# A nanobody against YlqD, side chain by side chain

Target, the YlqD protein: MQIIKKVLIKQIVTEKSKEKLRNSFNDHKKRLEQECQQLRFEQRKLENKRNMSKQELSQRFQQEIKNRKEKMKLVDFKIEQLDILETGSEITEKEVEALVEVKEGSHWDKIMEESAIVIEDDVVTRIDE

Starting nanobody: EVQLVESGGGLVQPGGSLRLSCAASGRTDSIRAMAWFRQAPGQEREFVAGIDWKGDYTLYADSVRGRFTNSRDNSKNTLYLQMNSLRAEDTAVYYCAADTEASIYLMNNPKAFEYWGQGTLVTVSS

This is the structural model for those sequences.
Amino acid sequence: MQIIKKVLIKQIVTEKSKEKLRNSFNDHKKRLEQECQQLRFEQRKLENKRNMSKQELSQRFQQEIKNRKEKMKLVDFKIEQLDILETGSEITEKEVEALVEVKEGSHWDKIMEESAIVIEDDVVTRIDE
Amino acid sequence: EVQLVESGGGLVQPGGSLRLSCAASGRTDSIRAMAWFRQAPGQEREFVAGIDWKGDYTLYADSVRGRFTNSRDNSKNTLYLQMNSLRAEDTAVYYCAADTEASIYLMNNPKAFEYWGQGTLVTVSS
């Protein structure tokens, strides 16, 4: 008789996996910087060609720029947290389901023990049955 | 920007069930991760469950694994938390959080989330 058992998928933290994520964070920060530059350009363009209050335009654009700078600070925090994450540590990524055989004579405690598949840089390096 | 609104909290007896919802609105196409956190009085905010934006997998805190199920409906931009076999220690304010960068390494860290709901109270009491 087969039953469904939950199996943990664990990832090993590696320098390769951290660098990949760090690059993603840095790319996000670059996009935010570009948005700030675009906002400054649009502000100058409107101030030169409209009868709108320069003070009102400045406040509006500075709020939008401030919002992007706050997001950049969050990205910097994430990079800091990533950099202190110890390589070699295990992070539970998700659970998957597996079929397990149950027969007369099976050891119930062993069947019910939590199983895990440990992955390092896309390679299964350990299986805890 | 992104706005999150939780609902579904309430009073329930031990062993009971509740389903929490978190409706996301605004720039929801920028979301890459969503999670549930909870905070009991006098304690720090604790990770409960998280899900990647693509919905390929979920992560659970050890204290809730097997009892809680995290899921999302992308067509409604809504994250759900089905809570079964509730215990007194599950009593807390439950918060929905979202972020524009997905990372399984940081999903359990509340400081890594940019957007937060206002919370919904779950009380498990006889």
């Amino acid at each position: 008789m087969q039953i469904i058992k939950k199996v943990l998928i664990k990832q090993i933290v590696t320098e390769k996996s951290k660098e990949k994520l760090r690059n993603s964070f840095n790319d996000h920060k670059k996009r935010l910087e570009q948005e700030c530059q675009q906002l400054r350009f649009e502000q100058r363009k409107l101030e030169n060609k409209r009868n709108m209050s320069k003070q009102e335009l400045s406040q509006r654009f500075q709020q939008e720029i401030k919002n992007r700078k706050e997001k950049m600070k969050l990205v910097d925090f994430k990079i800091e947290q990533l950099d202190i994450l110890e390589t070699g540590s295990e992070i539970t990524e998700k659970e998957v389901e597996a079929l397990v055989e149950v027969k007369e004579g099976s050891h119930w405690d062993k069947i019910m023990e939590e199983s895990a598949i440990v992955i390092e840089d896309d390679v299964v390096t350990r299986i805890d049955e | 920007e992104v706005q999150l609104v939780e609902s579904g909290g309430g009073l329930v007896q031990p062993g009971g069930s509740l389903r929490l919802s978190c409706a996301a609105s605004g720039r929801t196409d920028s979301i890459r991760a969503m999670a549930w956190f909870r905070q009991a009085p006098g304690q720090e905010r604790e990770f409960v469950a998280g899900i990647d934006w693509k919905g390929d997998y979920t992560l659970y805190a050890d204290s809730v694994r097997g009892r809680f199920t995290n899921s999302r409906d992308n067509s409604k931009n809504t994250l759900y938390l089905q809570m079964n076999s509730l215990r007194a220690e599950d009593t807390a304010v439950y918060y929905c959080a979202a972020d524009t960068e997905a990372s399984i390494y940081l999903m359990n860290n509340p400081k890594a989330f940019e957007y937060w709901g206002q919370g919904t109270l779950v009380t498990v009491s006889s």

The site spans a helical face of the target, including L21, F25, H28, K71, L74, K78 and L85, and neighbouring strands carrying Q11, V13 and I91 through E95. The nanobody's CDR3 loop lies along the helices and reaches the strands, while CDR2 meets the target around E93. Numbering is sequential along each chain, not by an antibody scheme.

All structures and outcomes here come from computation, not from experiment. Each step starts from the best design so far and is compared with it.

## The helical face and the strand edge

The first step is E101L in CDR3. The glutamate hydrogen-bonds to target S24 and H28, lies against F25 and H28, and forms a salt bridge with R31. Computed binding goes up, and the mutation is kept. Leucine gives up the polar bonds but stays against both rings. A nonpolar side chain probably suits this aromatic patch better than a carboxylate, which is costly to strip of water.

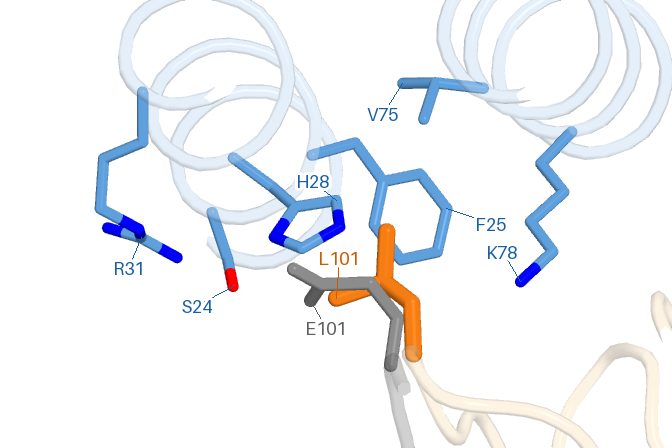
E101L near target S24, F25, H28 and R31, with the old side chain gray, the new one orange and target residues blue. Throughout, dashed lines are the polar contacts of just the one model drawn; the text counts only contacts that most of the models share.

Y57S changes a CDR2 tyrosine that rests on target E93. The design scores far above the best so far and replaces it. Serine keeps the contact and adds a hydrogen bond to E93, and in this design the backbone of nanobody T58 also bonds to that of E93. The smaller side chain plausibly lets CDR2 settle against the strand edge.

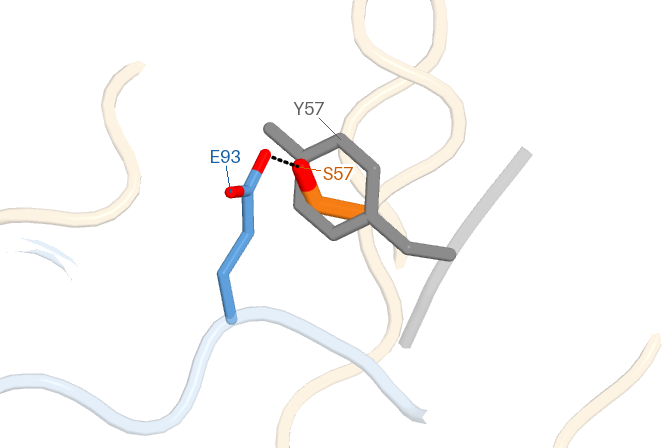
Y57S beside target E93, with the old binder laid onto the new pose.

## Between helix and strand

Y105Q alters a CDR3 tyrosine that nestles among target V13, S17, L21, L82, L85 and I91 and hydrogen-bonds to S17. It is predicted to impair binding severely, and is dropped. The complex can no longer be modelled reliably. Glutamine likely offers too little nonpolar surface for this largely hydrophobic pocket.

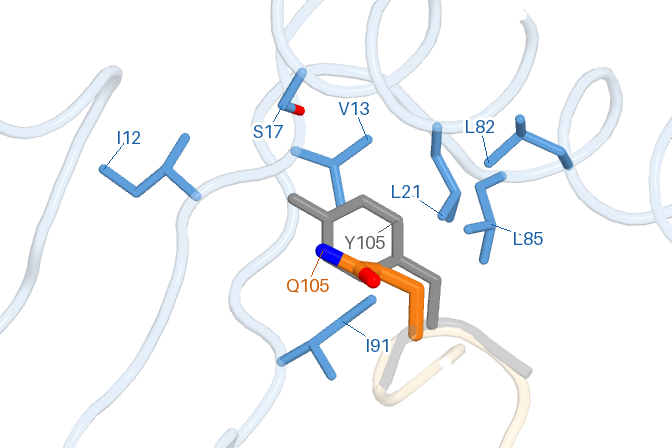
Y105Q among target V13, S17, L21, L85 and I91.

I104M+Y105K changes the same tyrosine along with the isoleucine that touches target Q11 and E93. Computed binding falls steeply, and the pair is discarded. No trustworthy placement of the nanobody emerges. Burying a lysine charge is the likely difficulty, although the methionine's share cannot be separated.

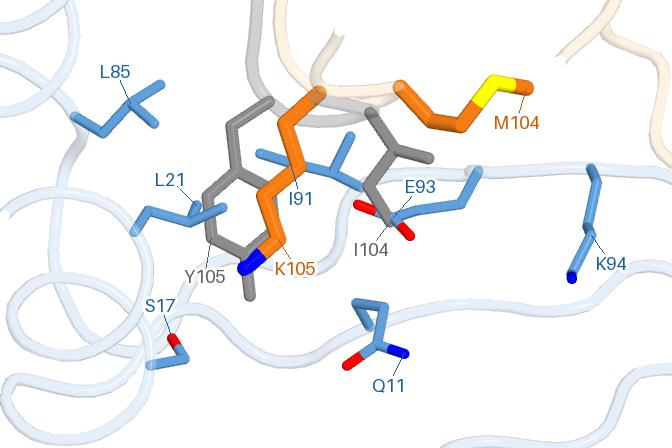
I104M+Y105K near target Q11, L21, I91 and E93.

Y105L puts an aliphatic side chain in the tyrosine's pocket. This design scores far below the best so far, so tyrosine stays. Leucine reaches target L21, L85 and I91 but misses V13, S17 and L82, and CDR2 loses its hydrogen bonds to E93. Hydrophobicity alone seems insufficient without the ring's reach and shape.

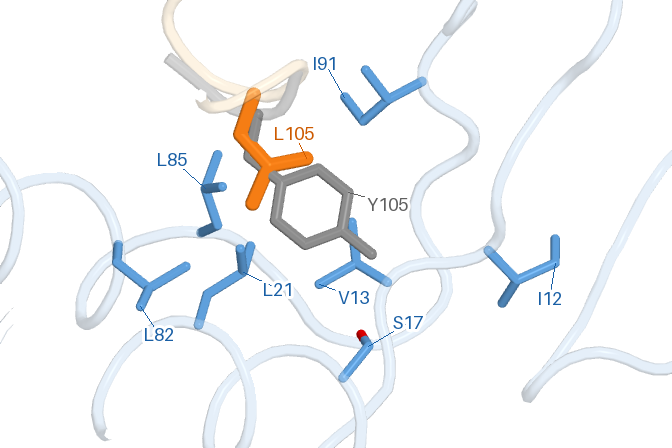
Y105L with target V13, S17, L21, L85 and I91.

L101V+Y105R replaces both the leucine against target F25 and H28 and the pocket tyrosine. Computed binding drops sharply, and neither mutation is retained. The binding geometry is too uncertain to interpret. A charged arginine in the pocket could explain this, leaving the effect of valine unknown.

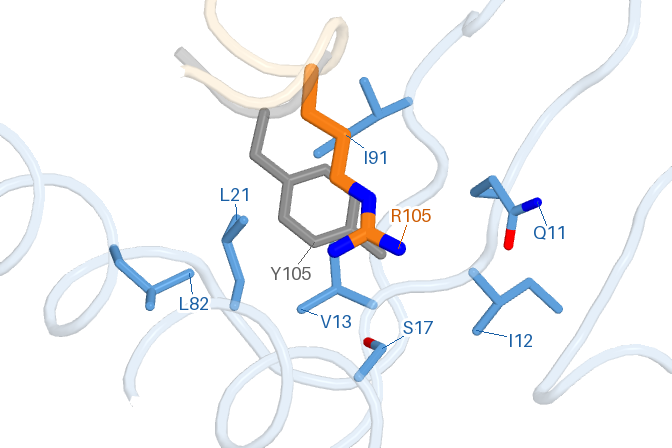
Y105R near target V13, S17, L21 and I91.

## The rim and CDR2

Y115W enlarges a CDR3 residue that only grazes target K71. Predicted binding is essentially unchanged, and the mutation is not adopted. Tryptophan finds no lasting contact, so the extra surface apparently goes unused.

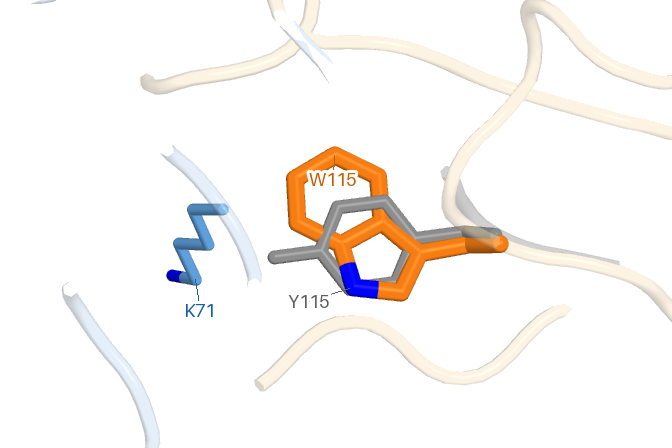
Y115W near target K71.

W53V shrinks a CDR2 tryptophan that has no persistent contact with the target. The design scores level with the best so far, which stands. Valine also stays clear of the target, suggesting that this position contributes little.

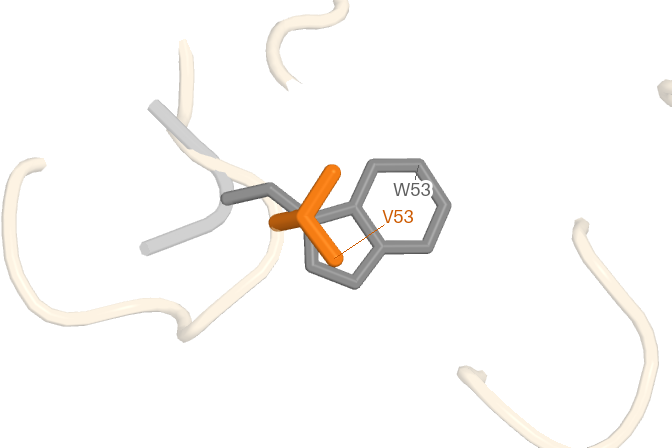
W53V, with no target residue close enough to draw.

S57G removes the nanobody side chain that touches and hydrogen-bonds to target E93. Computed binding goes down, so serine remains. Glycine merely brushes target K94 and E95, and nanobody T58 loses its backbone bond to E93, although R65 gains a salt bridge to target E95. Smallness is apparently not enough here: serine's hydroxyl, or its less flexible backbone, may hold the strand pairing.

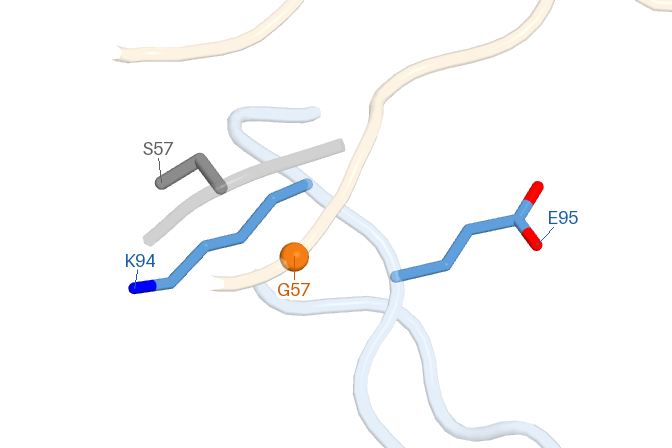
S57G near target K94 and E95, with the old binder laid onto the new pose.

F113L exchanges a CDR3 phenylalanine in faint contact with target L74. Computed binding holds steady, and the mutation is left out. Leucine's contact is just as marginal, and small rearrangements around target K78 seem to bring no net benefit.

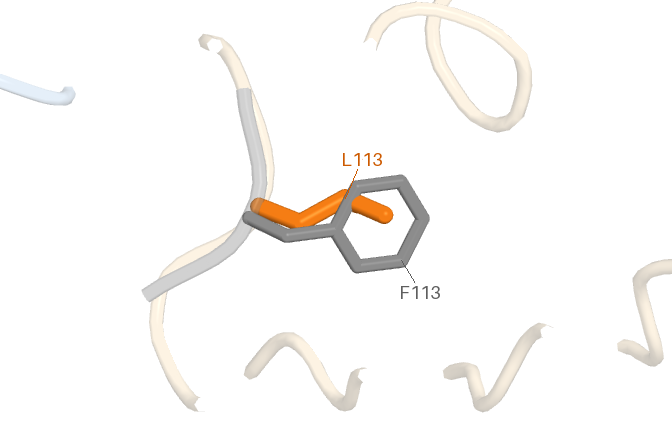
F113L, with no target residue near enough to show.

## The middle of CDR3 and its neighbours

G55D+I104Y pairs a CDR2 glycine that makes no regular contact with the isoleucine against target Q11 and E93. The design scores about the same as the best so far and is not carried forward. Aspartate forms a salt bridge with target K94, and tyrosine touches Q11, I91 and E93. Meanwhile, nanobody S57 leaves target E93 and the backbone bond of T58 moves to E95. Gains and losses may cancel.

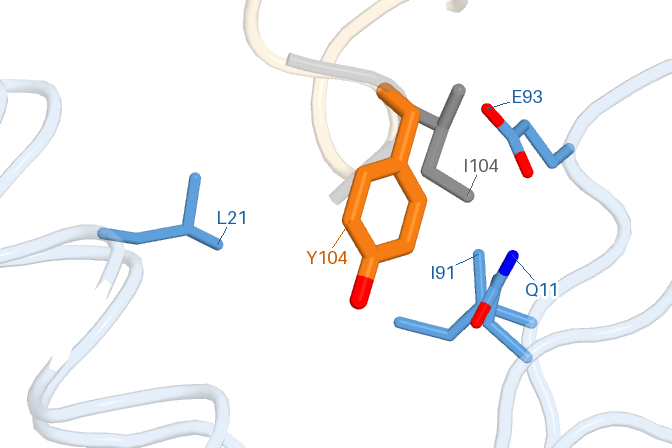
I104Y against target Q11, I91 and E93.

A102L+S103T changes two CDR3 residues beside target L21, which the alanine skims and the serine presses against. The pair is predicted to improve binding, and both are kept. Leucine lies against target K78, while threonine touches L21 only lightly. Nanobody L101 gains contact with target K78, L106 with L82 and L59 with I91, whereas Y105 loses L82 and its hydrogen bond to S17. Added nonpolar contact, including along the lysine's hydrocarbon stem, may be responsible, but neither mutation can be credited alone.

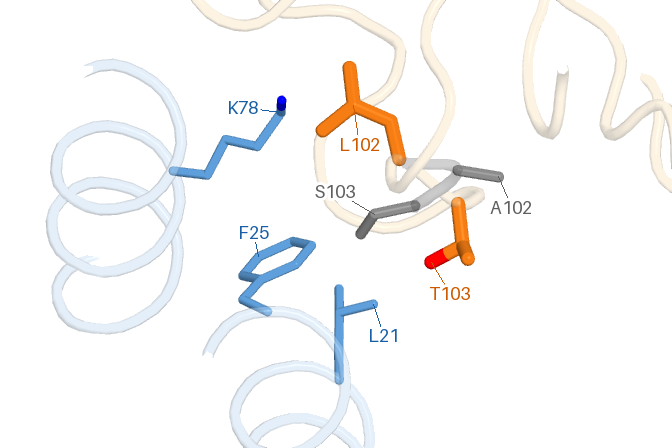
A102L+S103T near target L21, F25 and K78.

Y105W enlarges the ring that now sits among target V13, S17, L21, L85 and I91. Computed binding declines, and tyrosine is retained. Tryptophan keeps those neighbours and adds target Q11 and I12, so the contacts do not explain the loss. The larger ring may simply fit less comfortably.

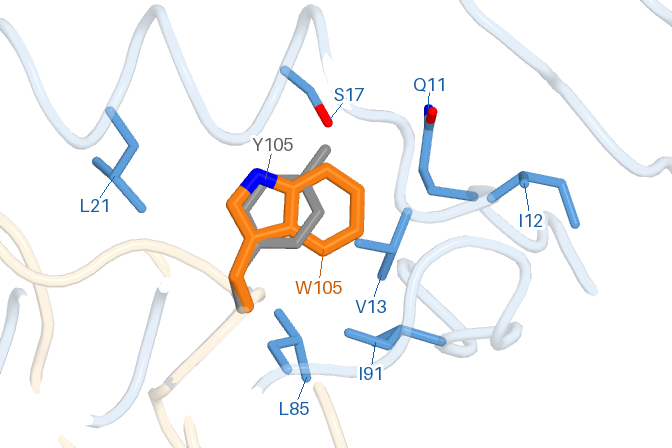
Y105W among target Q11, I12, V13, L21, L85 and I91.

I104T+K111R alters the isoleucine now against target Q11, I91 and E93, and a lysine resting on target F77. The design scores below the best so far and is set aside. Arginine still meets F77, but threonine has only glancing contact with I91 and E93, and CDR2's bonds to E93 disappear. Lost bulk at position 104 is a plausible cause, though it is not tested separately.

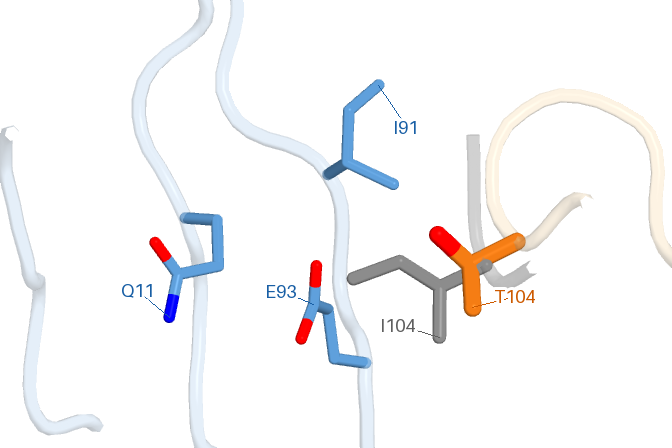
I104T near target Q11, I91 and E93.

## The flanks of CDR3 and the surface around target K78

E114K reverses the charge of a nanobody glutamate that lies against target K71 and L74 and forms a salt bridge with K71. It is predicted to impair binding greatly, and is rejected. Lysine pairs with target E70 instead, and nanobody L101 and L102 lose their packing against target K78. Repulsion from K71 may displace the loop, at a cost the new salt bridge does not repay.

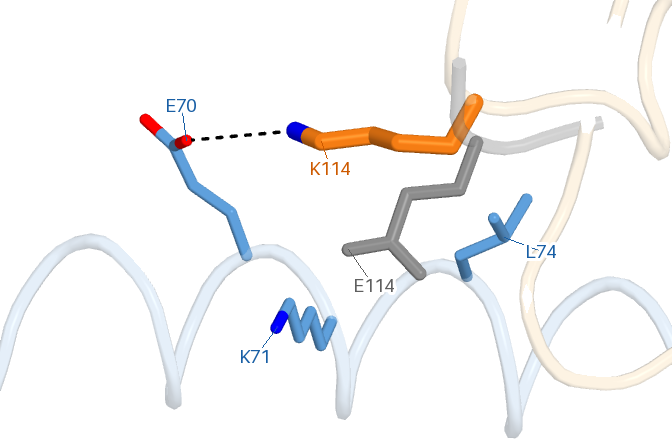
E114K near target E70, K71 and L74.

T100G strips a CDR3 side chain that has no stable contact with the target. Computed binding hardly moves, and threonine stays. Glycine makes no contact either, and although nanobody L101 slips off target K78, that contact alone seems to matter little.

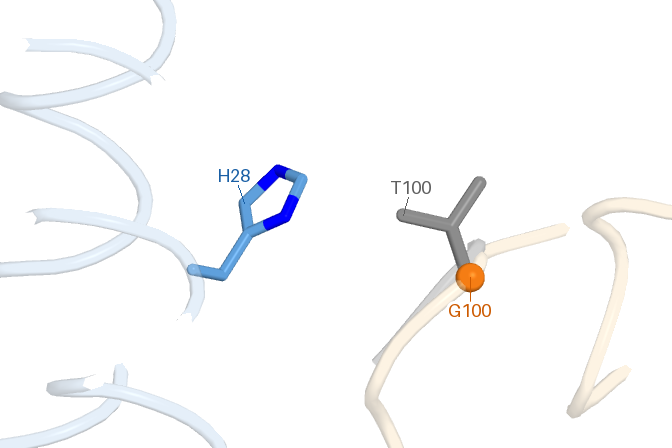
T100G near target H28.

## Both sides of the pocket tyrosine

I104Y, now on its own, replaces the isoleucine touching target Q11, I91 and E93. Computed binding goes down, so isoleucine remains. Tyrosine has the same neighbours, but CDR2 again slides from target E93 toward E95, perhaps pushed by the bulkier ring. G55D may have offset this earlier, although that design also differed at positions 102 and 103.

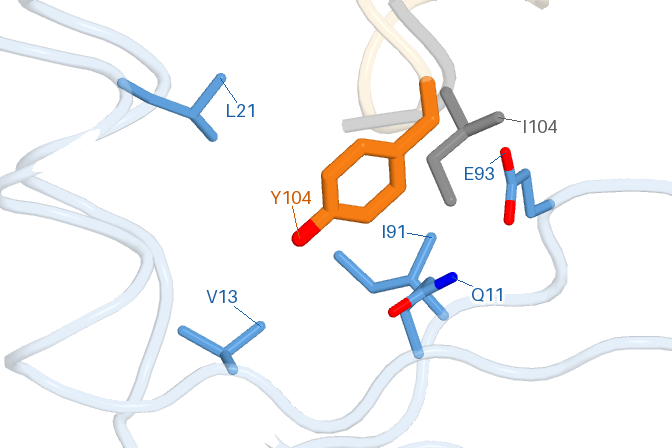
I104Y with target Q11, V13, I91 and E93.

L101Q+L106Y replaces two nanobody leucines, the first against target F25, H28 and K78, the second against F25, K78, Q81 and L82. The design scores far below the best so far and is discarded. Glutamine loses K78, while tyrosine trades packing against L82 for hydrogen bonds to the backbone of K78 and L82. CDR2 once more shifts away from target E93. Polar groups probably suit this patch poorly, but the two effects cannot be told apart.

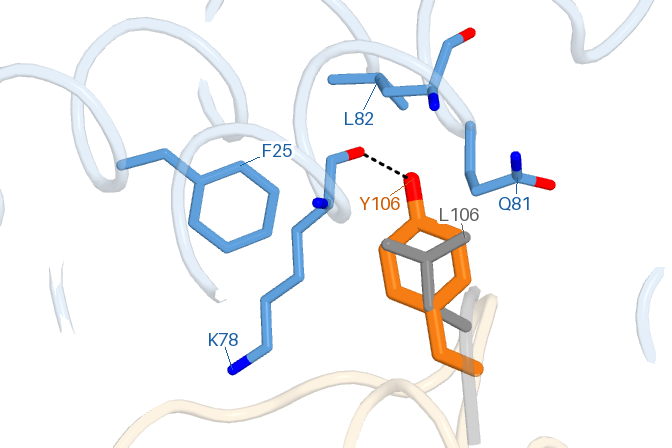
L106Y near target F25, K78, Q81 and L82.

## What the target asks of a binder

The best design overall carries Y57S+E101L+A102L+S103T. It scores far above the start, and its interface is predicted with confidence.

Final nanobody: EVQLVESGGGLVQPGGSLRLSCAASGRTDSIRAMAWFRQAPGQEREFVAGIDWKGDSTLYADSVRGRFTNSRDNSKNTLYLQMNSLRAEDTAVYYCAADTLLTIYLMNNPKAFEYWGQGTLVTVSS

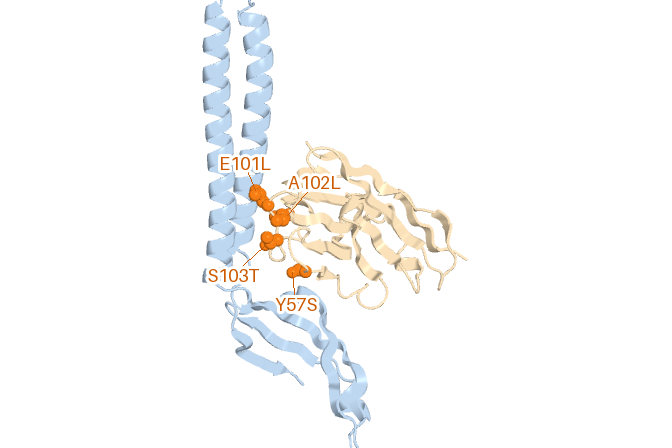
The final complex, with the target pale blue, the binder pale orange and side chains that differ from the start as orange spheres.

The predictions favor a hydrophobic CDR3 centred on Y105, in the pocket lined by target V13, L21, L85 and I91. Smaller, charged and larger replacements all fare worse there, the larger least so. Beside it, they favor a medium nonpolar residue such as I104, and leucines at 101, 102 and 106 to cover target F25, H28, K78 and L82, though only L101 is tested alone.

Around this core, they favor a small hydrogen-bonding residue at 57, with the T58 backbone paired to target E93, and an acidic residue at nanobody position 114 facing target K71. The mutations tried at 53, 100, 113 and 115 make little difference. A designer should avoid polar substitutions in the hydrophobic core, positive charge opposite target K71, and changes that pull CDR2 off target E93, a shift that accompanies several of the predicted losses.